Engineer: What is the target, and where does the antibody sit on it?

Analyst: It is a DUF2442 domain-containing protein from Gammaproteobacteria, possibly one domain of a larger chain. The site spans helices, strands and loops, mixing hydrophobic and charged side chains. All structures and binding outcomes here are computed predictions, not assay measurements.

Engineer: The target sequence is: MKLKCFEHLEGYRFMLTFENGEIKQADLQELIGAYVAPDALSTARINPEWECLEFNDGMVDIEPKTLYRYATAAESRQAA

The starting antibody Fv is: VH: EVQLVESGGGLVQPGGSLRLSCAASGFTFSDYGMVWVRQAPGKGLEWVAFIFHSSFLIYYADTMKGRFTISRDNSKNTLYLQMNSLRAEDTAVYYCTRDIAPSRHFDVWGQGTLVTVSS VL: DIQMTQSPSSLSASVGDRVTITCSASSSVRYIYWYQQKPGKSPKPWIYRTSNLQSGVPSRFSGSGSGTDFTLTISSLQPEDFATYYCQHGDFDSATFGQGTKVEIK

Predicted starting complex, target first:
Amino acid sequence: MKLKCFEHLEGYRFMLTFENGEIKQADLQELIGAYVAPDALSTARINPEWECLEFNDGMVDIEPKTLYRYATAAESRQAA
Amino acid sequence: EVQLVESGGGLVQPGGSLRLSCAASGFTFSDYGMVWVRQAPGKGLEWVAFIFHSSFLIYYADTMKGRFTISRDNSKNTLYLQMNSLRAEDTAVYYCTRDIAPSRHFDVWGQGTLVTVSS
Amino acid sequence: DIQMTQSPSSLSASVGDRVTITCSASSSVRYIYWYQQKPGKSPKPWIYRTSNLQSGVPSRFSGSGSGTDFTLTISSLQPEDFATYYCQHGDFDSATFGQGTKVEIK
Repeated sequence: MKLKCFEHLEGYRFMLTFENGEIKQADLQELIGAYVAPDALSTARINPEWECLEFNDGMVDIEPKTLYRYATAAESRQAA
Repeated sequence: EVQLVESGGGLVQPGGSLRLSCAASGFTFSDYGMVWVRQAPGKGLEWVAFIFHSSFLIYYADTMKGRFTISRDNSKNTLYLQMNSLRAEDTAVYYCTRDIAPSRHFDVWGQGTLVTVSS
Repeated sequence: DIQMTQSPSSLSASVGDRVTITCSASSSVRYIYWYQQKPGKSPKPWIYRTSNLQSGVPSRFSGSGSGTDFTLTISSLQPEDFATYYCQHGDFDSATFGQGTKVEIK
């Protein structure tokens, strides 16, 4: 499940659009907070080869399948 | 010094239960995901279970499905593994390890605790 | 889940030899990780993200590869390199280790 595009919201919150057309809002702090400082969140981009979300010129990256599962789980928690 | 110390292993009958503990020190335990990995005598490493730092997400290997429960108490800097319905194939050294998410990089390992499941 | 297959299962080599261990994934992966384990000890992180040496790992070690095929190389084997080496891949919902490669000194 590859990431198609994203929008950085506020803090560690992102709007994520996946190749299957699903759109998920997720707070990524649990996933990346130990590795990406708030002022480095602006380095977010999609790697052109792996189509994964990465930060700091690829020093921190998230496999698309991992990101999708995390965002899906986070969406379920927010709905509660 | 960053340390993980497992305890609670021992000899148990098939069908029995054990609770393993892993005491963490030298780092902010609540900032990290934690993992159990096991190694049967003379065999390779096998991932058992993962818990995120907030207990929000928990995952198990398919072979432990429904029998093992991973948990953590961040106020006590302790990781747990509740093992029920134990089988002979669960005999192993159980390691706790610190996971550097999101890459699944296990950077700190405890010394392990031996679980023996035998009649 | 992605399966990791190591080759060889064991090897014997002399001090000073160049040693190469391979790790094959059942499908393409971006990064793999290597661990060293000595008898009676817990595993140690050794190489992360395919090619980066963990702090304290001697420069005679290197990791390389992409796609499904990865290697760990020891350029000049030393007596302290006598251990079992494991490759690993994982997402946070699953992880898989190779079966291990035991390196013995002749």

How do they meet?

Analyst: Numbering is sequential along each chain. Antibody residues carry the label heavy or light, and unlabelled ones are the target's. Heavy CDR-H2 lies against the helical residues Glu30, Leu31, Tyr70, Ala73 and Arg77, while CDR-H3 reaches Leu31, Tyr35 and Ile62. Light CDR-L1 and CDR-L2 face acidic Glu54 and Asp61, and CDR-L3 meets Thr66, Arg69 and Tyr70.

Engineer: What happens in the first step, with heavy p.His53Asn and light p.Arg30Tyr?

Analyst: Predicted affinity falls, and the variant has no reliable pose. In the start, heavy His53 hydrogen-bonds to the Glu30 backbone, while light Arg30 rests on Trp50 and forms salt bridges with Glu54 and Asp61. Tyrosine cannot supply that charge, a plausible cost, though both swaps could contribute.

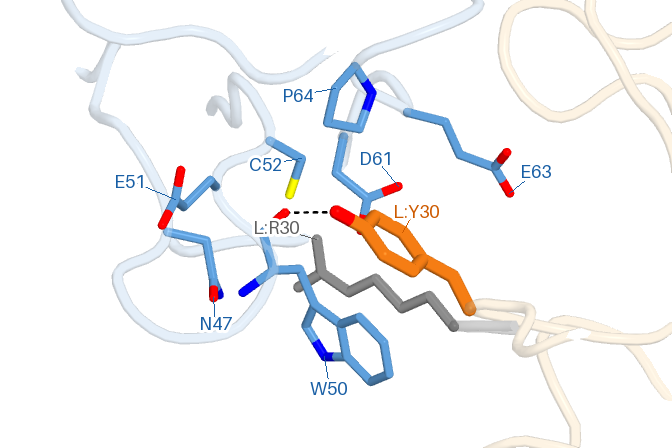
Light p.Arg30Tyr near target Trp50 and Asp61, with the old side chain gray, the new one orange and target residues blue. The close-ups each come from a single predicted structure, whose polar contacts are dashed; the description keeps to bonds found in a majority of the models.

Engineer: And light p.Arg30Tyr with light p.Arg49Gly?

Analyst: The calculation disfavors the pair and finds no dependable pose. Light Arg49, in CDR-L2, pairs with Asp61 and hydrogen-bonds to the backbone of Gly58 and Met59. Removing both arginines probably leaves the acidic patch without partners.

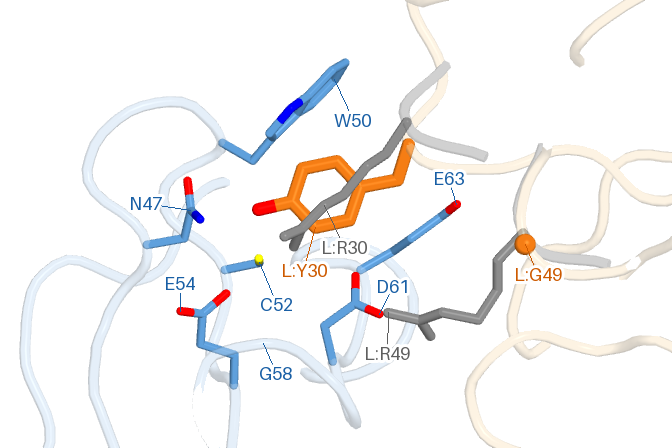
Light p.Arg30Tyr and p.Arg49Gly, overlaid on the earlier pose, near target Trp50, Glu54, Gly58 and Asp61.

Engineer: What about heavy p.Asp99Tyr with light p.Arg30Trp?

Analyst: Predicted affinity is lower, with the placement uncertain. Heavy Asp99, in CDR-H3, only grazes Tyr35. Tryptophan at light 30 could stack on Trp50 but cannot form salt bridges, so charge is again a suspect.

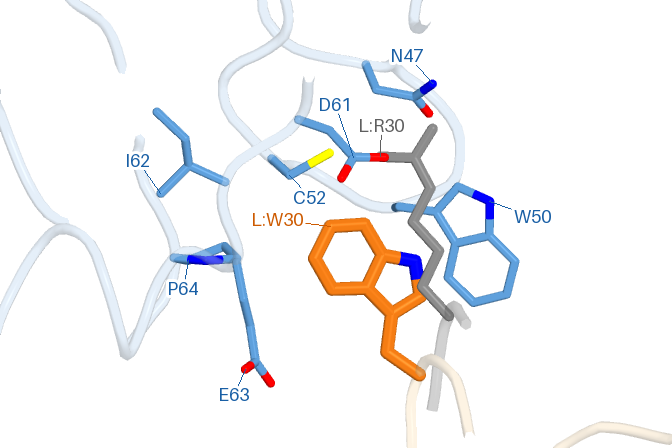
Light p.Arg30Trp near target Trp50, Asp61 and Glu63.

Engineer: How do heavy p.His53Arg and light p.Phe92His fare?

Analyst: They are predicted to impair binding, and no clear pose emerges. Light Phe92 lies against Leu31, Thr66 and Tyr70, a largely nonpolar surface that may suit polar histidine less. Arginine might also fit poorly where heavy His53 meets Glu30.

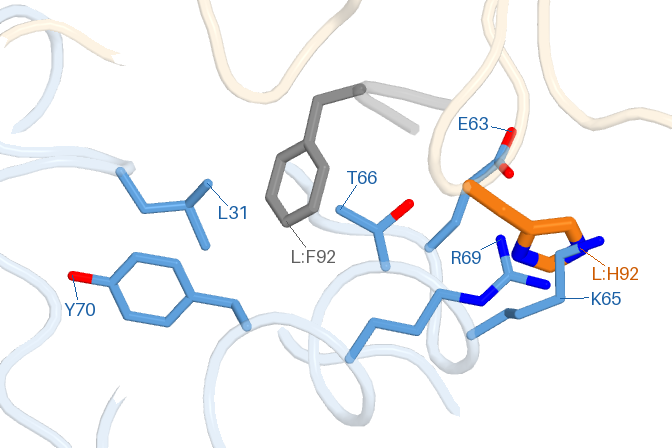
Light p.Phe92His, overlaid on the earlier pose, near target Leu31, Thr66 and Tyr70.

Engineer: What comes of heavy p.Ile100Leu with light p.Ser28Val?

Analyst: Predicted affinity falls, without a trustworthy pose. Heavy Ile100 touches Tyr35 and hydrogen-bonds to it through its backbone, while light Ser28 just brushes Trp50. Those contacts do not explain the loss.

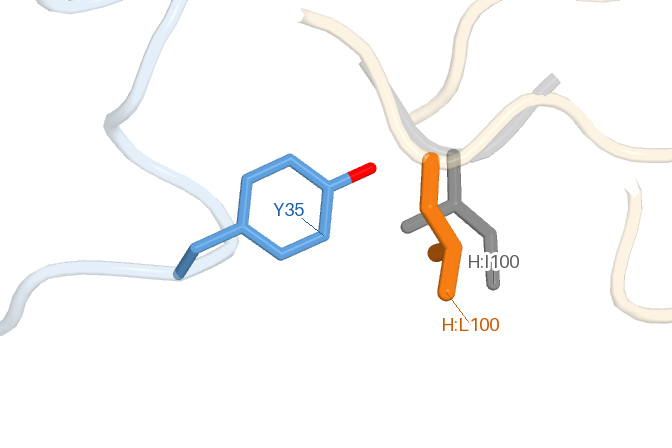
Heavy p.Ile100Leu beside target Tyr35.

Engineer: And heavy p.Leu57Met alone?

Analyst: It is disfavored by the calculation, which leaves the pose unresolved. Heavy Leu57, in CDR-H2, sits on Tyr70 and Ala73. Methionine is also hydrophobic but more flexible, so the branched shape may matter.

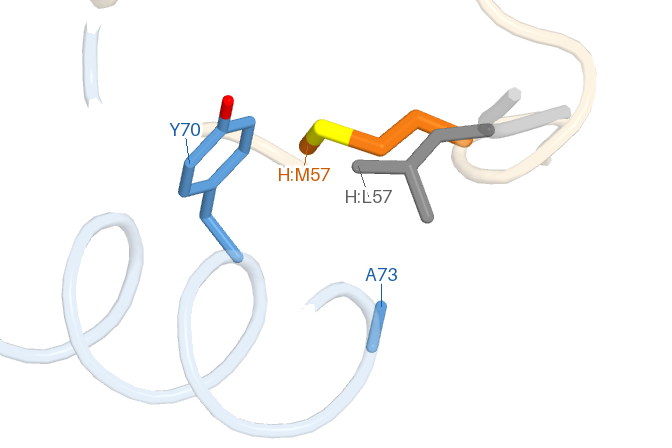
Heavy p.Leu57Met, overlaid on the earlier pose, near target Tyr70 and Ala73.

Engineer: What does heavy p.His53Tyr do with light p.Tyr31Arg?

Analyst: Predicted affinity is lower, and the new contacts cannot be read with confidence. Tyrosine may not reproduce the bond from heavy His53 to the Glu30 backbone. Light Tyr31 leans on Asp61, where arginine looks complementary, but two light-chain arginines already pair with that carboxylate.

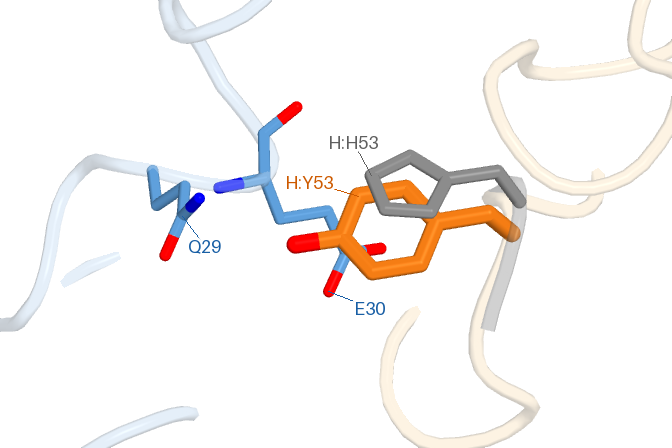
Heavy p.His53Tyr, overlaid on the earlier pose, beside target Gln29 and Glu30.

Engineer: How about heavy p.Ile100Leu with light p.Val29Thr?

Analyst: The pair is predicted to impair binding and gives no settled pose, so the start remains the running best. Heavy Ile100 contacts Tyr35, and light Val29 hardly reaches Warp-free distance of Trp50. A polar threonine might disturb CDR-L1, but the contacts offer no clear cause.

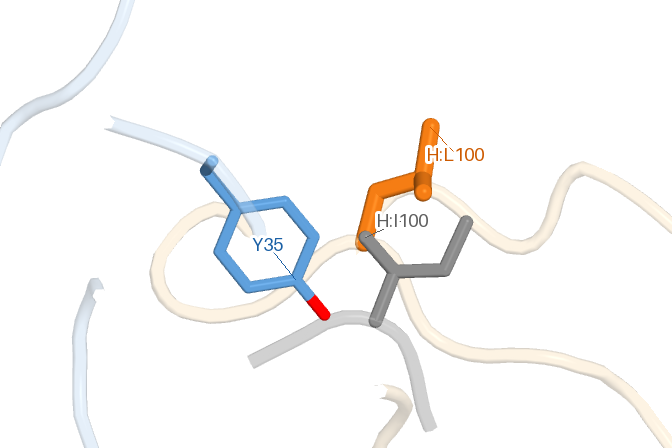
Heavy p.Ile100Leu next to target Tyr35.

Engineer: What follows from heavy p.Phe56Trp and heavy p.Ala101Leu?

Analyst: Predicted affinity rises sharply, and both swaps enter the running best. Heavy Phe56 contacts Glu30, Ala73 and Arg77. Tryptophan, with its larger ring and NH donor, hydrogen-bonds to Glu30 and covers Tyr70, Ala73, Ala74 and Arg77. Heavy Leu101 trades the alanine's backbone bond to Tyr35 for hydrophobic contact with Leu31.

Heavy Leu57 loses Tyr70 and light Asp91 loses its bond to Thr66, but fuller coverage of the helices seems to outweigh that. Neither swap can take the credit alone.

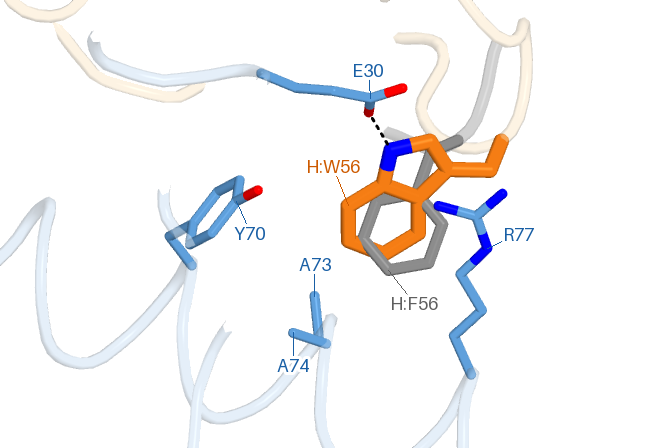
Heavy p.Phe56Trp among target Glu30, Tyr70, Ala73, Ala74 and Arg77.

Engineer: On that design, what about heavy p.Tyr32Thr and heavy p.Pro102Ser?

Analyst: Predicted affinity falls. Heavy Tyr32, in CDR-H1, rests on Ala34, whereas threonine makes no lasting contact. Heavy Ser102 keeps the proline's contact with Ile62 and adds hydrogen bonds to the backbone of Asp61 and Glu63, while light Arg30 gains Cys52. The new bonds may not repay the loss of the aromatic contact or of proline's rigidity.

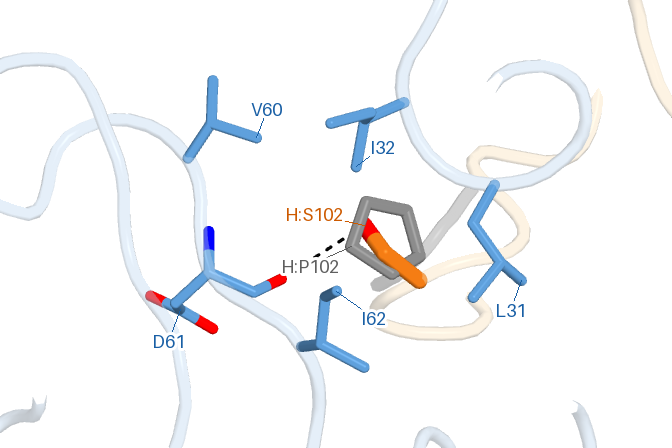
Heavy p.Pro102Ser near target Leu31, Ile32, Val60, Asp61 and Ile62.

Engineer: And light p.Asp91Tyr with light p.Phe92Leu?

Analyst: This pair is favored by the calculation and joins the running best. Light Asp91 sits close to Glu63, negative against negative. Tyrosine removes that likely repulsion and lies along Glu63 and Lys65. Light Leu92 keeps the phenylalanine's contacts with Thr66, Arg69 and Tyr70 and adds a backbone hydrogen bond to Thr66. Heavy Leu57 also regains Tyr70. Charge relief and a better fit could both contribute.

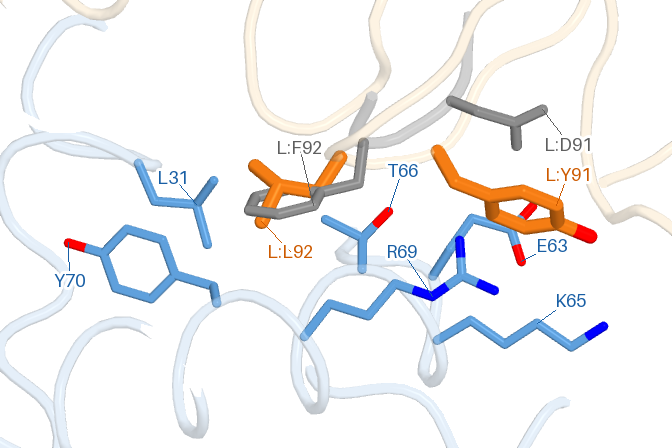
Light p.Asp91Tyr and p.Phe92Leu near target Glu63, Lys65, Thr66, Arg69 and Tyr70.

Engineer: What does heavy p.Phe52Leu do by itself?

Analyst: Predicted affinity is higher, so it is carried forward. Heavy Phe52 touches Glu30 and Tyr70, leucine keeps only Glu30, and heavy Leu57 lets go of Ala73. Lost contacts do not account for a gain. Perhaps the smaller side chain eases crowding near heavy Trp56.

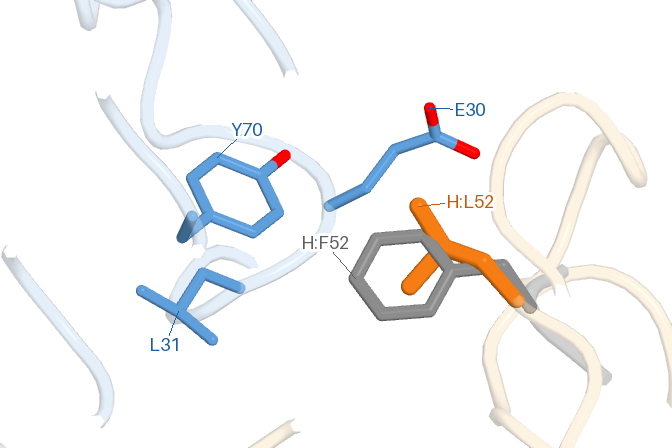
Heavy p.Phe52Leu near target Glu30, Leu31 and Tyr70.

Engineer: How does the step with heavy p.Tyr59Arg and light p.Leu92Tyr go?

Analyst: Predicted affinity falls steeply. Heavy Tyr59 skims Arg69 and Ala73, and arginine skims only Ala73. Light Tyr92 retains the backbone bond to Thr66 and contact with Thr66 and Tyr70, but loses Arg69. Heavy Leu57 also leaves Tyr70, and light Tyr91 leaves Glu63. The bulkier ring may displace its neighbors, and the added positive charge may be unwelcome near Arg69.

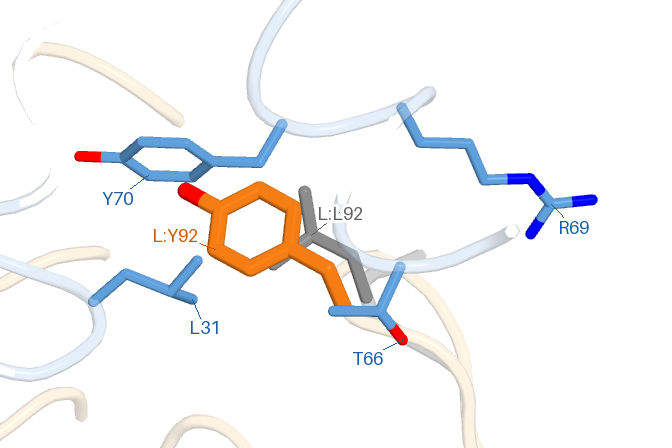
Light p.Leu92Tyr near target Thr66, Arg69 and Tyr70.

Engineer: And heavy p.Leu101Phe with light p.Leu92Ile?

Analyst: The calculation strongly disfavors them. Heavy Phe101 keeps Leu31 and adds Tyr70 and a backbone bond to Tyr35, but adjacent heavy Pro102 loses Ile32 and Val60. Light Ile92 holds Arg69 and Tyr70 while losing Thr66 entirely. Light Arg30 gains Cys52 and Glu63 but gives up its Glu54 salt bridge. The extra bulk or altered branching seems to shift the interface away from useful contacts.

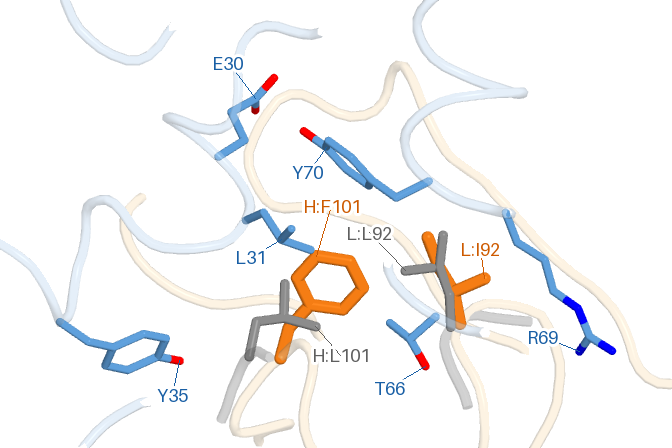
Heavy p.Leu101Phe and light p.Leu92Ile near target Leu31, Tyr35, Thr66, Arg69 and Tyr70.

Engineer: What about heavy p.Trp56Phe and heavy p.Leu101Ala, restoring the starting residues?

Analyst: Predicted affinity is much lower. Heavy Phe56 keeps Ala73, Ala74 and Arg77 but loses Tyr70 and the hydrogen bond to Glu30. Heavy Ala101 scarcely reaches Leu31 or Tyr35, and heavy Pro102 loses Ile32 and Val60. This supports the tryptophan and leucine as a pair, without separating their roles.

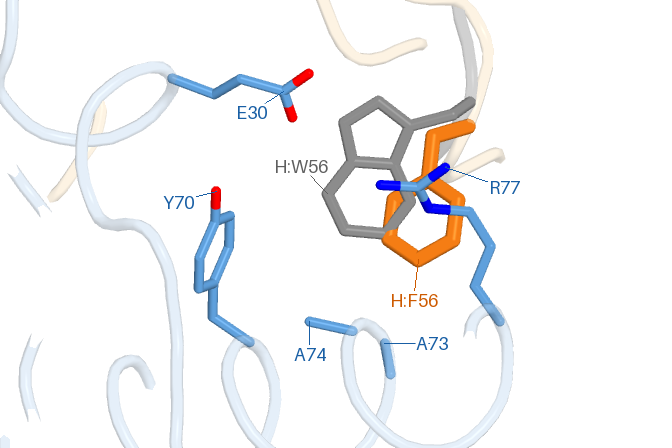
Heavy p.Trp56Phe among target Glu30, Tyr70, Ala73, Ala74 and Arg77.

Engineer: What happens with heavy p.His53Gln and light p.Val29Phe?

Analyst: They are predicted to improve binding, and both pass into the running best. Glutamine's amide can donate a hydrogen bond, and heavy Gln53 keeps histidine's bond and packing at Glu30. Light Phe29, like valine, only brushes Trp50 and Glu63. Light His89 gains contact with Glu63, hinting at an indirect adjustment, but the cause remains unclear.

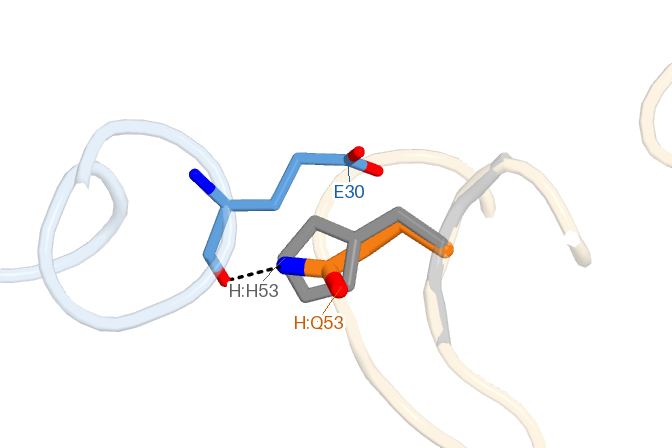
Heavy p.His53Gln beside target Glu30.

Engineer: And heavy p.Asp31Ser with heavy p.Ile100Leu?

Analyst: Predicted affinity is about the same, and neither is kept. Either residue at heavy 31 only grazes Ala34, and heavy Leu100 rests on Tyr35 as isoleucine does. Heavy Leu101 gains a backbone bond to Tyr35 and heavy Pro102 gains contact with it, while light His89 loses its packing against Glu63.

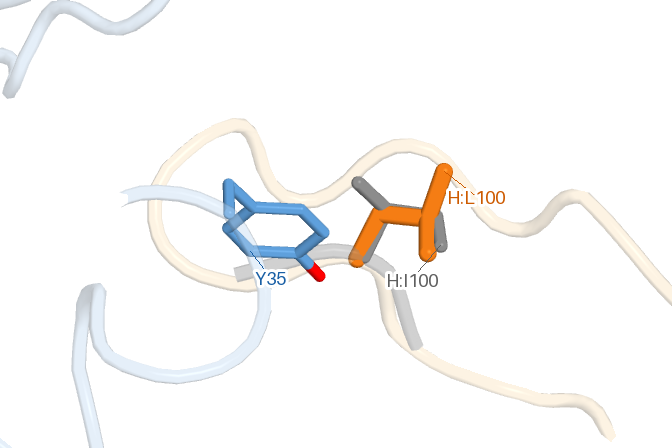
Heavy p.Ile100Leu alongside target Tyr35.

Engineer: What does heavy p.Ile100Leu do alone?

Analyst: Predicted affinity is essentially unchanged, so the running best stands. Contact with Tyr35 persists, and heavy Leu101 again gains its backbone bond. Leucine is tolerated here, which suggests its earlier losses come from the partner swaps or the different background.

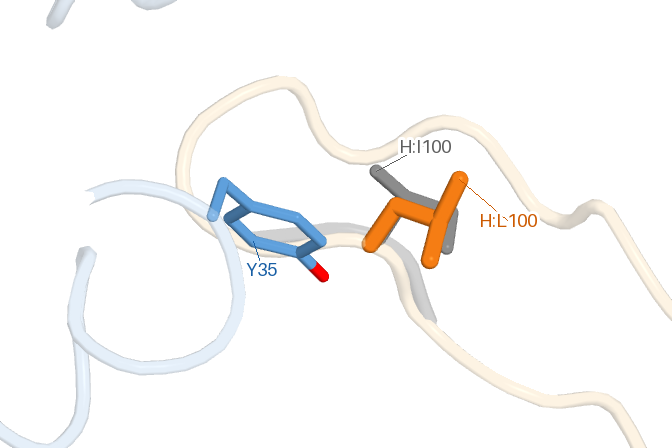
Heavy p.Ile100Leu with target Tyr35.

Engineer: Which design comes out best overall?

Analyst: The one with heavy p.Phe52Leu, p.His53Gln, p.Phe56Trp and p.Ala101Leu, plus light p.Val29Phe, p.Asp91Tyr and p.Phe92Leu. Its predicted affinity is far higher than the start's, and its interface is modelled with confidence.

Its sequence is: VH: EVQLVESGGGLVQPGGSLRLSCAASGFTFSDYGMVWVRQAPGKGLEWVAFILQSSWLIYYADTMKGRFTISRDNSKNTLYLQMNSLRAEDTAVYYCTRDILPSRHFDVWGQGTLVTVSS VL: DIQMTQSPSSLSASVGDRVTITCSASSSFRYIYWYQQKPGKSPKPWIYRTSNLQSGVPSRFSGSGSGTDFTLTISSLQPEDFATYYCQHGYLDSATFGQGTKVEIK

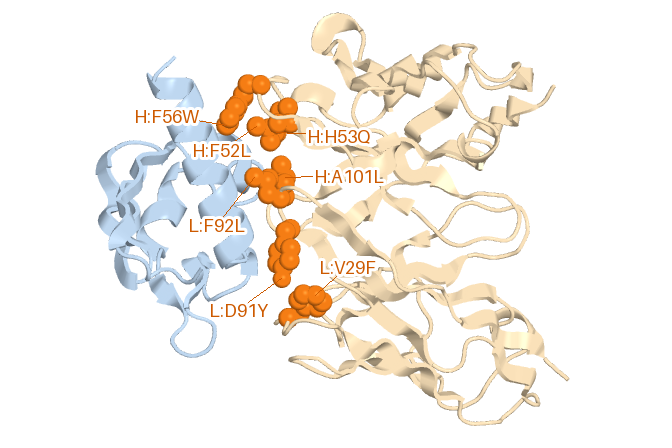
The whole final complex, with the target pale blue, the binder pale orange and side chains that differ from the start as orange spheres.

Engineer: So what does this target want from a binder?

Analyst: The predictions favor well-fitted hydrophobic coverage of the helices, supported by hydrogen bonds. Heavy Trp56 spans Tyr70 to Arg77 and bonds to Glu30, as do heavy Gln53 and Ser54. Leucine suits heavy 52 at Glu30, heavy 57 at Tyr70, heavy 101 at Leu31 and light 92 at Thr66, Arg69 and Tyr70. Heavy Pro102 meets Leu31, Ile32, Val60 and Ile62, while heavy 100 accepts isoleucine or leucine against Tyr35.

They also favor matched charges: light Arg30 and Arg49 at the Glu54 and Asp61 patch, light Asp93 opposite Arg69, and neutral light Tyr91 beside Glu63.

They disfavor designs that remove those arginines, shrink heavy 56 and 101 together, enlarge heavy 101, or put tyrosine, histidine or isoleucine at light 92. An acid beside Glu63 also looks best avoided. Most of this evidence comes from paired swaps, so it supports combinations more firmly than single residues.